The target is an integron cassette protein from bacteria, the Hfx-Cass5 domain-containing protein: MERDTISEIGIDGEGRLYVAPETKAFPYIYREAMEIHWDETGHYLFAPPPPRAQLATPVWWFQRILSAAKEQSCELCFSSNTKWNNVPAELQSKIVTFLESANV

The starting design is an 82-residue minibinder: MEEITIKKYKDGIIEVYDENGKLLDRSYSKEDPRLYAIMVAVIFDIPVTEEVLKILSELVSGEEAKLTIEKGEPLILTLELL

Folding the sequences together gives this model.
């Protein structure tokens, strides 16, 4: 299992949750059929925008992004250097709690 | 005061309802039951404790079941196997 560091977690201009790996590219992520896509220019994996009525939906998509990368033999690792971009504080807190709970 | 009901169906669908019966979420568990339990606890602001995770994992792993969570002090979880 290859490991790579998450350089950034964010919400883009279209409201899509994304996770940027530090080095690895995922141009064939579509083969996992998990609705996770690769943005070559931005160098990140992203999910479709969630319905606005479900605040909890982005946490499900965050987990799906990590699972899709893992299906391509890459474990994406959160670190103290991971940057956050345009992520509401409540969502950021839930993602962090999820990461801490899953690694314990 | 707040109450959440989680229903697990035989086909693996999990639905979450508020105290008024409003559907908050519908999902399928494809993950390890413990990982799914962590996600549910985080999403719905349930304390992520080993006791809570055990009960949620049992709900996810089992067949048809209903779990009622009454948020407060104490936190009350009532699991009904169907």

The target site comprises helical residues, including V59, W60, Q63, R64, E71, K94, T97, F98 and S101, and loop residues such as E35 and L55. All structures and binding outcomes here are computed, not measured. Changes are always to the binder, and the starting design is the first running best.

## Mutant 1

Q: The start has no reliable modelled placement. Do D to P at position 25, I to M at 38, I to V at 43 and V to L at 48 make it less sticky?

A: Yes, it is predicted to be less sticky. Its placement stays uncertain, so contacts offer no explanation.

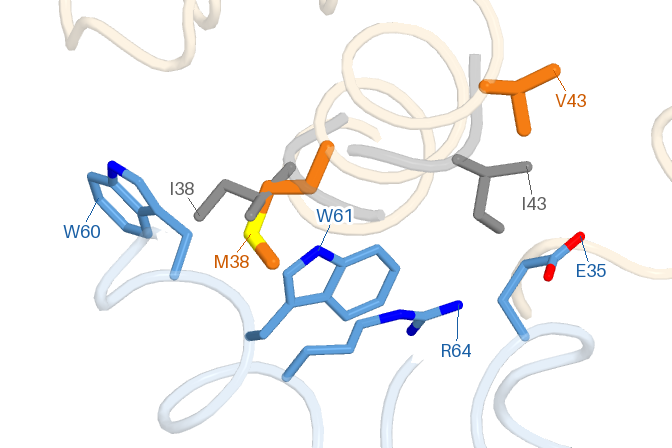
I to M at 38 and I to V at 43 near target W60 and R64, old binder overlaid on the new pose, with old side chains gray, new orange and target residues blue. In every panel, a dashed line is a polar contact in that particular model; some don't hold up in repeat predictions, and the text doesn't count them.

## Mutant 2

Q: Were the start to carry E to H at loop position 31 and M to I at 39 in the first helix, how would it fare?

A: Likely worse, again without dependable contacts to explain it.

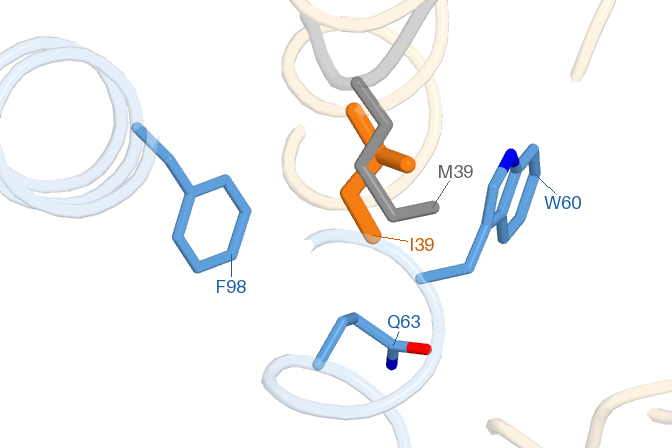
M to I at 39, with target W60, Q63 and F98.

## Mutant 3

Q: Do D to F at position 25, in the third strand, and L to M at 35, in the first helix, hurt binding?

A: No, they are predicted to help, and both are kept. F25 lies against target A56 and W60, its backbone hydrogen-bonding to target L55, while M35 meets target F98. Hydrophobic contact probably helps settle the binder.

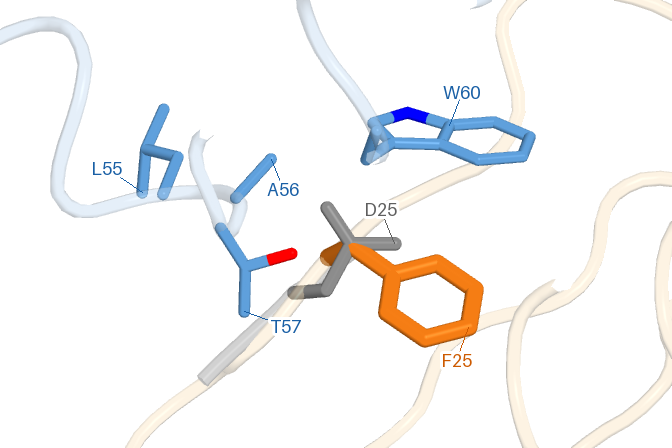
D to F at 25 near target L55 and W60, old binder overlaid.

## Mutant 4

Q: Binder L24 and F25 bond to the target's backbone, M39 contacts target V59, W60, Q63 and F98, and E50 has no lasting partner. Should L to S at position 24, F to L at 25, M to F at 39 and E to A at 50 weaken binding?

A: Yes, predicted binding is far worse, with no trustworthy placement. A rigid ring may not fit where flexible M39 does.

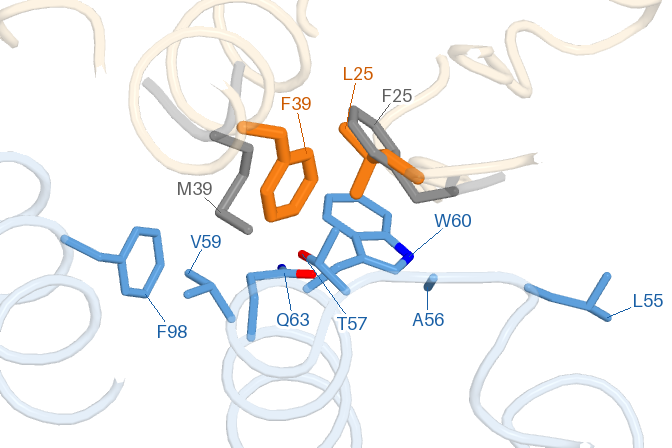
M to F at 39 and F to L at 25, overlaid on the earlier pose near target W60 and F98.

## Mutant 5

Q: Binder Y28 rests on target A33 and R64, and V42 on target V59, K94, T97 and F98. Which way does affinity move with Y to M at position 28 and V to Q at 42?

A: Sharply downward, by prediction, and the placement becomes uncertain. Polar glutamine may suit this greasy patch poorly.

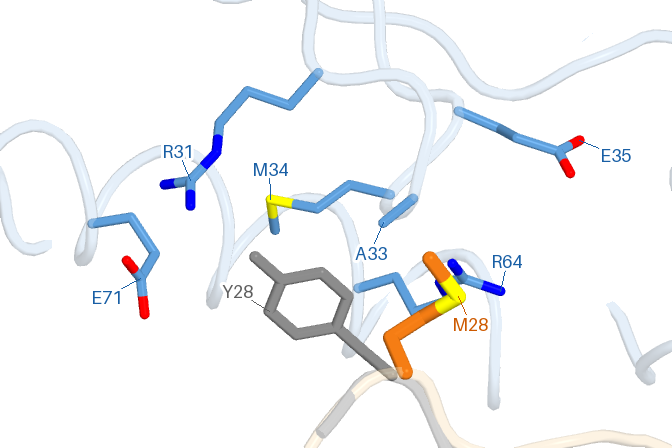
Y to M at 28, overlaid on the earlier pose near target A33 and R64.

## Mutant 6

Q: Binder F25 contacts target W60, M35 and I38 meet target F98, and D45 sits near like-charged target E90. Do F to V at position 25, M to F at 35, I to H at 38 and D to W at 45 reduce stickiness?

A: Yes, predicted stickiness falls and the pose is doubtful. Disturbed hydrophobic packing may outweigh any relief from repulsion.

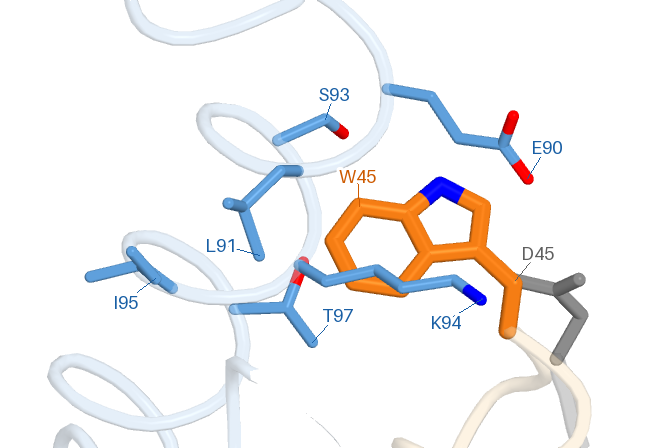
D to W at 45, overlaid on the earlier pose near target E90 and K94.

## Mutant 7

Q: Binder Y36, M39 and V42 line the target's W60–F98 patch, with D45 near target E90. How would Y to W at position 36, M to V at 39, V to Q at 42 and D to E at 45 fare?

A: Likely far worse, with no settled pose. Shortening 39 and making 42 polar could both weaken the central packing.

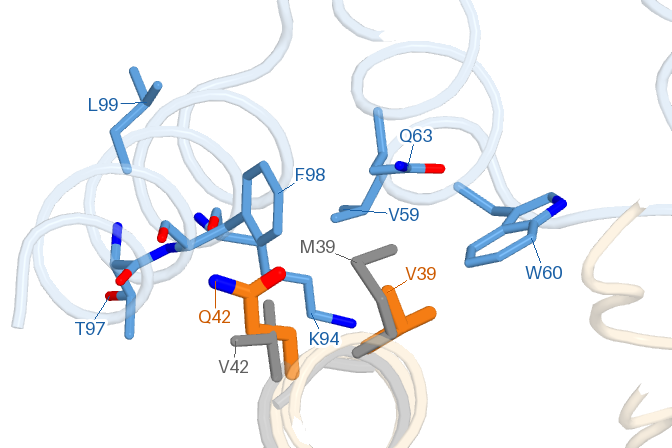
V to Q at 42 and M to V at 39, overlaid on the earlier pose near target V59 and F98.

## Mutant 8

Q: Binder Y28 contacts target A33 and R64, Y36 contacts target W60, and A65 has no regular partner. Do Y to R at position 28, Y to F at 36 and A to L at 65 hurt?

A: No, predicted binding improves, and all three stay. R28 only grazes target E35, and the others make no lasting contact, leaving the gain unexplained.

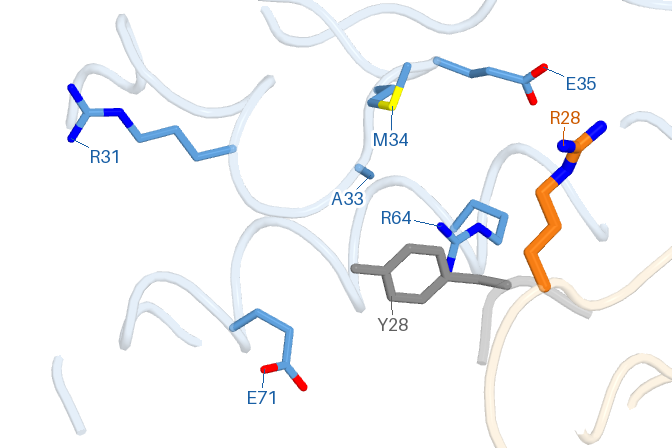
Y to R at 28, with target E35, R64 and E71.

## Mutant 9

Q: Binder I38 contacts target F98 and S101, I43 contacts target V59 and K94, and I13 and A41 lack steady partners. Should I to N at position 13, I to V at 38, A to L at 41 and I to V at 43 bind worse?

A: No, this mutant is predicted to bind far better and becomes the running best. V38 adds target A102, while V43 keeps target V59. Binder K30 reaches target E71, and E31 gains a hydrogen bond to target Q63 and a salt bridge with target R64. D45 leaves target E90. The changes may jointly reseat the helix.

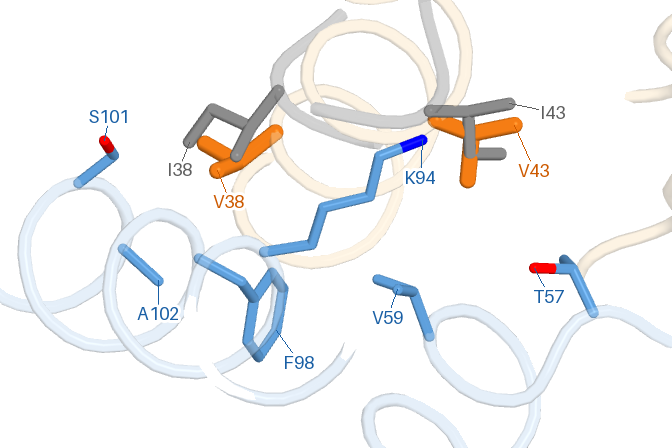
I to V at 38 and 43, with target V59, F98 and A102.

## Mutant 10

Q: Binder L24 contacts target L55, E31 target Q63 and R64, M35 target S67 and F98, and V48 target S101. Where does affinity go with L to Y at position 24, E to D at 31, M to V at 35 and V to G at 48?

A: Steeply downward in the prediction, with an unreliable pose. Shorter aspartate may not reach glutamate's partners.

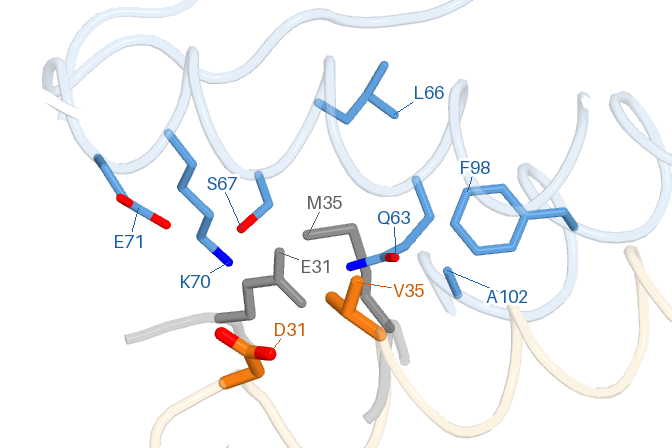
E to D at 31 and M to V at 35, overlaid on the earlier pose near target Q63 and F98.

## Mutant 11

Q: Binder R26 brushes target W60, and E73 has no steady partner. Do R to Y at position 26 and E to K at 73 lessen stickiness?

A: Yes, greatly, as modelled. Y26 gains contact with target W60 and R64, but the binder shifts, breaking salt bridges from its R28 to target E71 and its D32 to target K70. Those losses may outweigh the local gain.

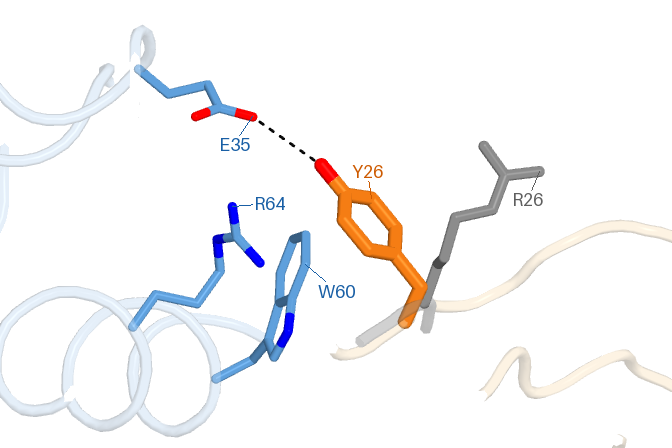
R to Y at 26, with target W60 and R64.

## Mutant 12

Q: Binder F25 and R26 touch target W60, E31 pairs with target R64, and M35 meets target F98. How would F to L at position 25, R to H at 26, E to H at 31 and M to Y at 35 compare?

A: Likely far worse, without a dependable placement. Losing the negative charge beside target R64 plausibly contributes.

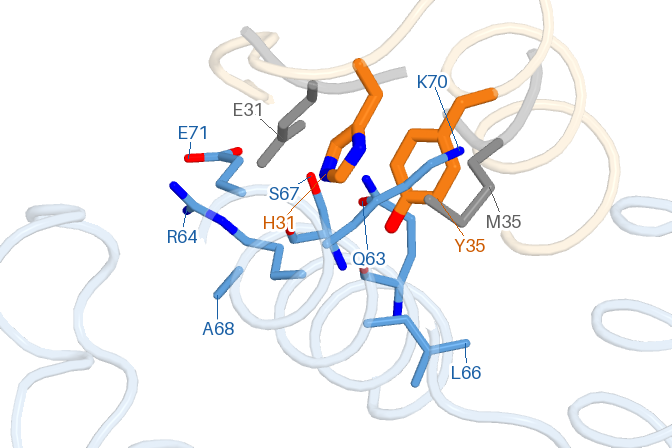
M to Y at 35 and E to H at 31, overlaid on the earlier pose near target R64 and S67.

## Mutant 13

Q: Binder L24 contacts target L55, and M39 spans target W60 and F98. Do L to I at position 24 and M to V at 39 hurt?

A: Yes, predicted binding suffers badly and the pose becomes uncertain. Both stay hydrophobic, so shape probably matters: each now branches next to the backbone.

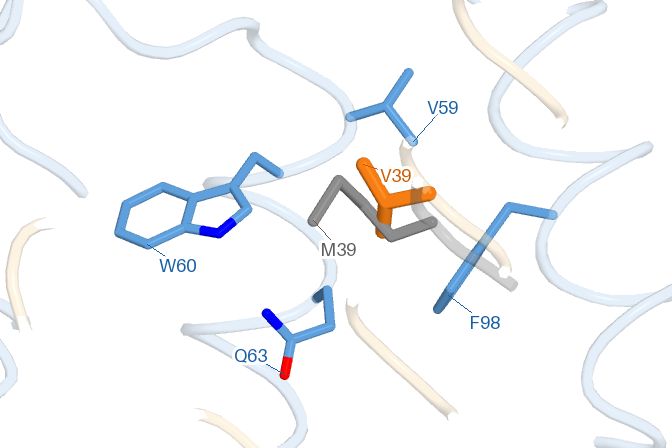
M to V at 39, with target V59, W60, Q63 and F98.

## Mutant 14

Q: Binder R28 pairs with target E71, R34 skims target S101, and M35 and V42 contact target F98. Should R to L at position 28, R to Y at 34, M to Q at 35 and V to H at 42 bind worse?

A: Yes, much worse by prediction, with no clear pose. Removing a salt bridge and crowding position 42 are both plausible causes.

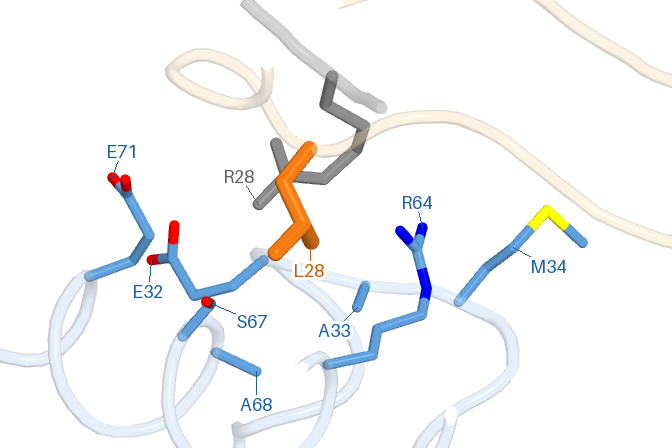
R to L at 28, with target R64 and E71.

## Mutant 15

Q: Binder L24 contacts target L55, R34 skims target S101, and M35 meets target S67 and F98. Which way does affinity move with L to F at position 24, R to I at 34 and M to F at 35?

A: Far downward, as computed, and the placement is doubtful. The rings may be too bulky.

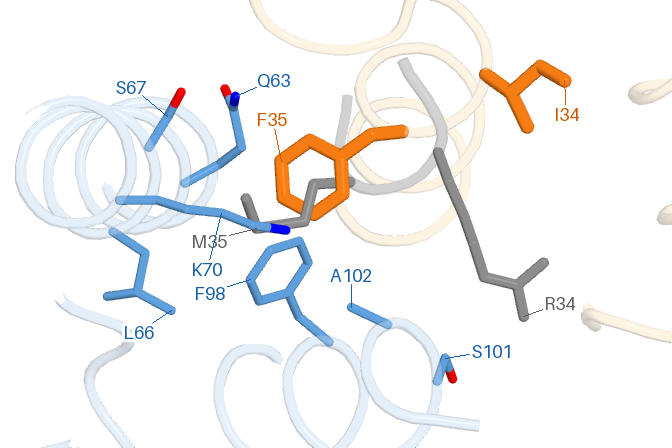
M to F at 35 and R to I at 34, overlaid on the earlier pose near target F98 and S101.

## Mutant 16

Q: Binder K22 lacks a steady partner, F25 contacts target W60, and M35 and V38 contact target F98. Do K to N at position 22, F to D at 25, M to N at 35 and V to I at 38 reduce stickiness?

A: No, the binder is predicted to be stickier, and all four carry forward. D25 hydrogen-bonds to target W60 and forms a salt bridge with target R64, while N35 and I38 retain target F98. Binder R28 trades target E71 for E35. The original aspartate probably suits position 25 now that its surroundings have changed.

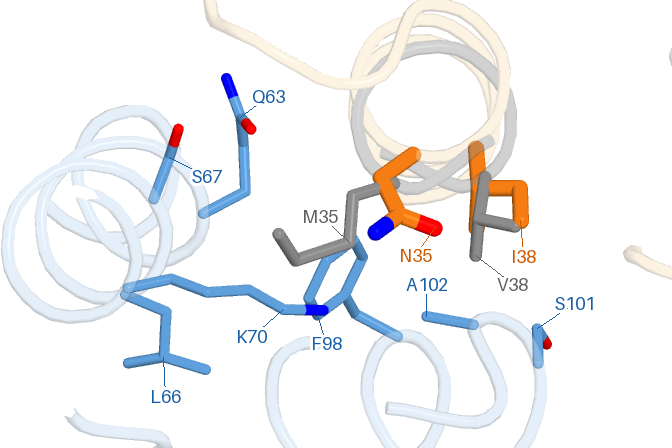
M to N at 35 and V to I at 38, with target S67, F98 and S101.

## Mutant 17

Q: Binder L24 contacts target Q54, S27 grazes target R64, K30 meets target E71, and D45 pairs with target K94. How would L to H at position 24, S to P at 27, K to R at 30 and D to E at 45 fare?

A: Likely far worse. R30 gains salt bridges with target E32 and E71, and E45 keeps target K94. However, H24 moves onto target W60 and binder D25 loses its hydrogen bond there, suggesting a disturbed strand.

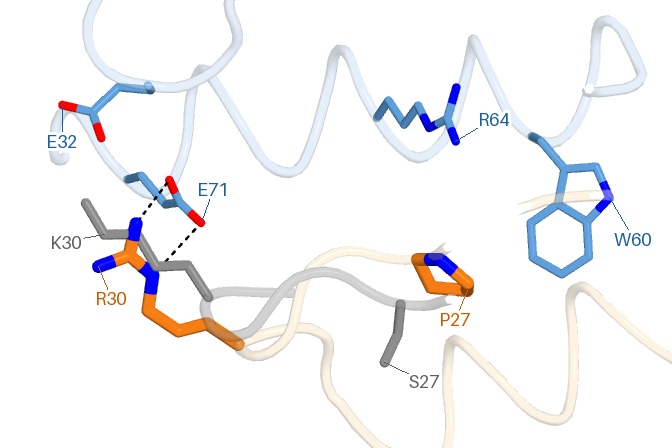
K to R at 30 and S to P at 27, with target E32, W60 and E71.

## What this target wants

The overall best is mutant 16, predicted to bind far better than the start, with a confidently modelled interface: MEEITIKKYKDGNIEVYDENGNLLDRSRSKEDPRNFAIMVLVVFDIPVTEEVLKILSELVSGEELKLTIEKGEPLILTLELL

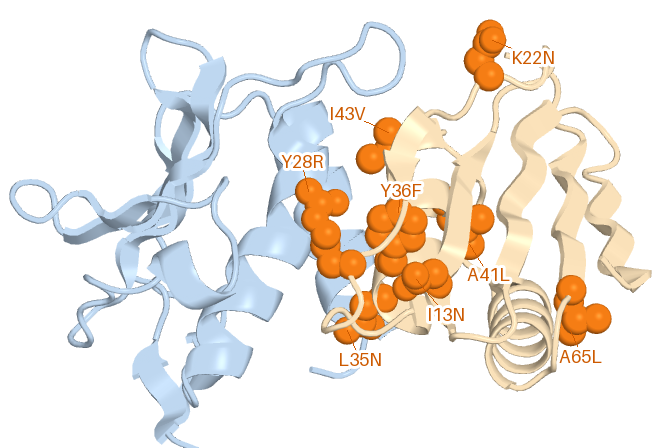
The final complex, target pale blue and binder pale orange, with side chains that differ from the start as orange spheres.

The predictions favor a largely hydrophobic helix face against target V59, W60 and F98: flexible methionine at binder position 39, valine at 42, and isoleucine or valine at 38, flanked by F36, V40, V43 and F44. Around it, they favor acidic binder D25 and E31 facing target R64, basic R28 near the target's glutamates, and leucine at 24.

They disfavor branched or aromatic replacements at 39, polar residues at 42, rings at 35, and changes at 24 or 31. Every mutant carries several changes, so these preferences remain inferences.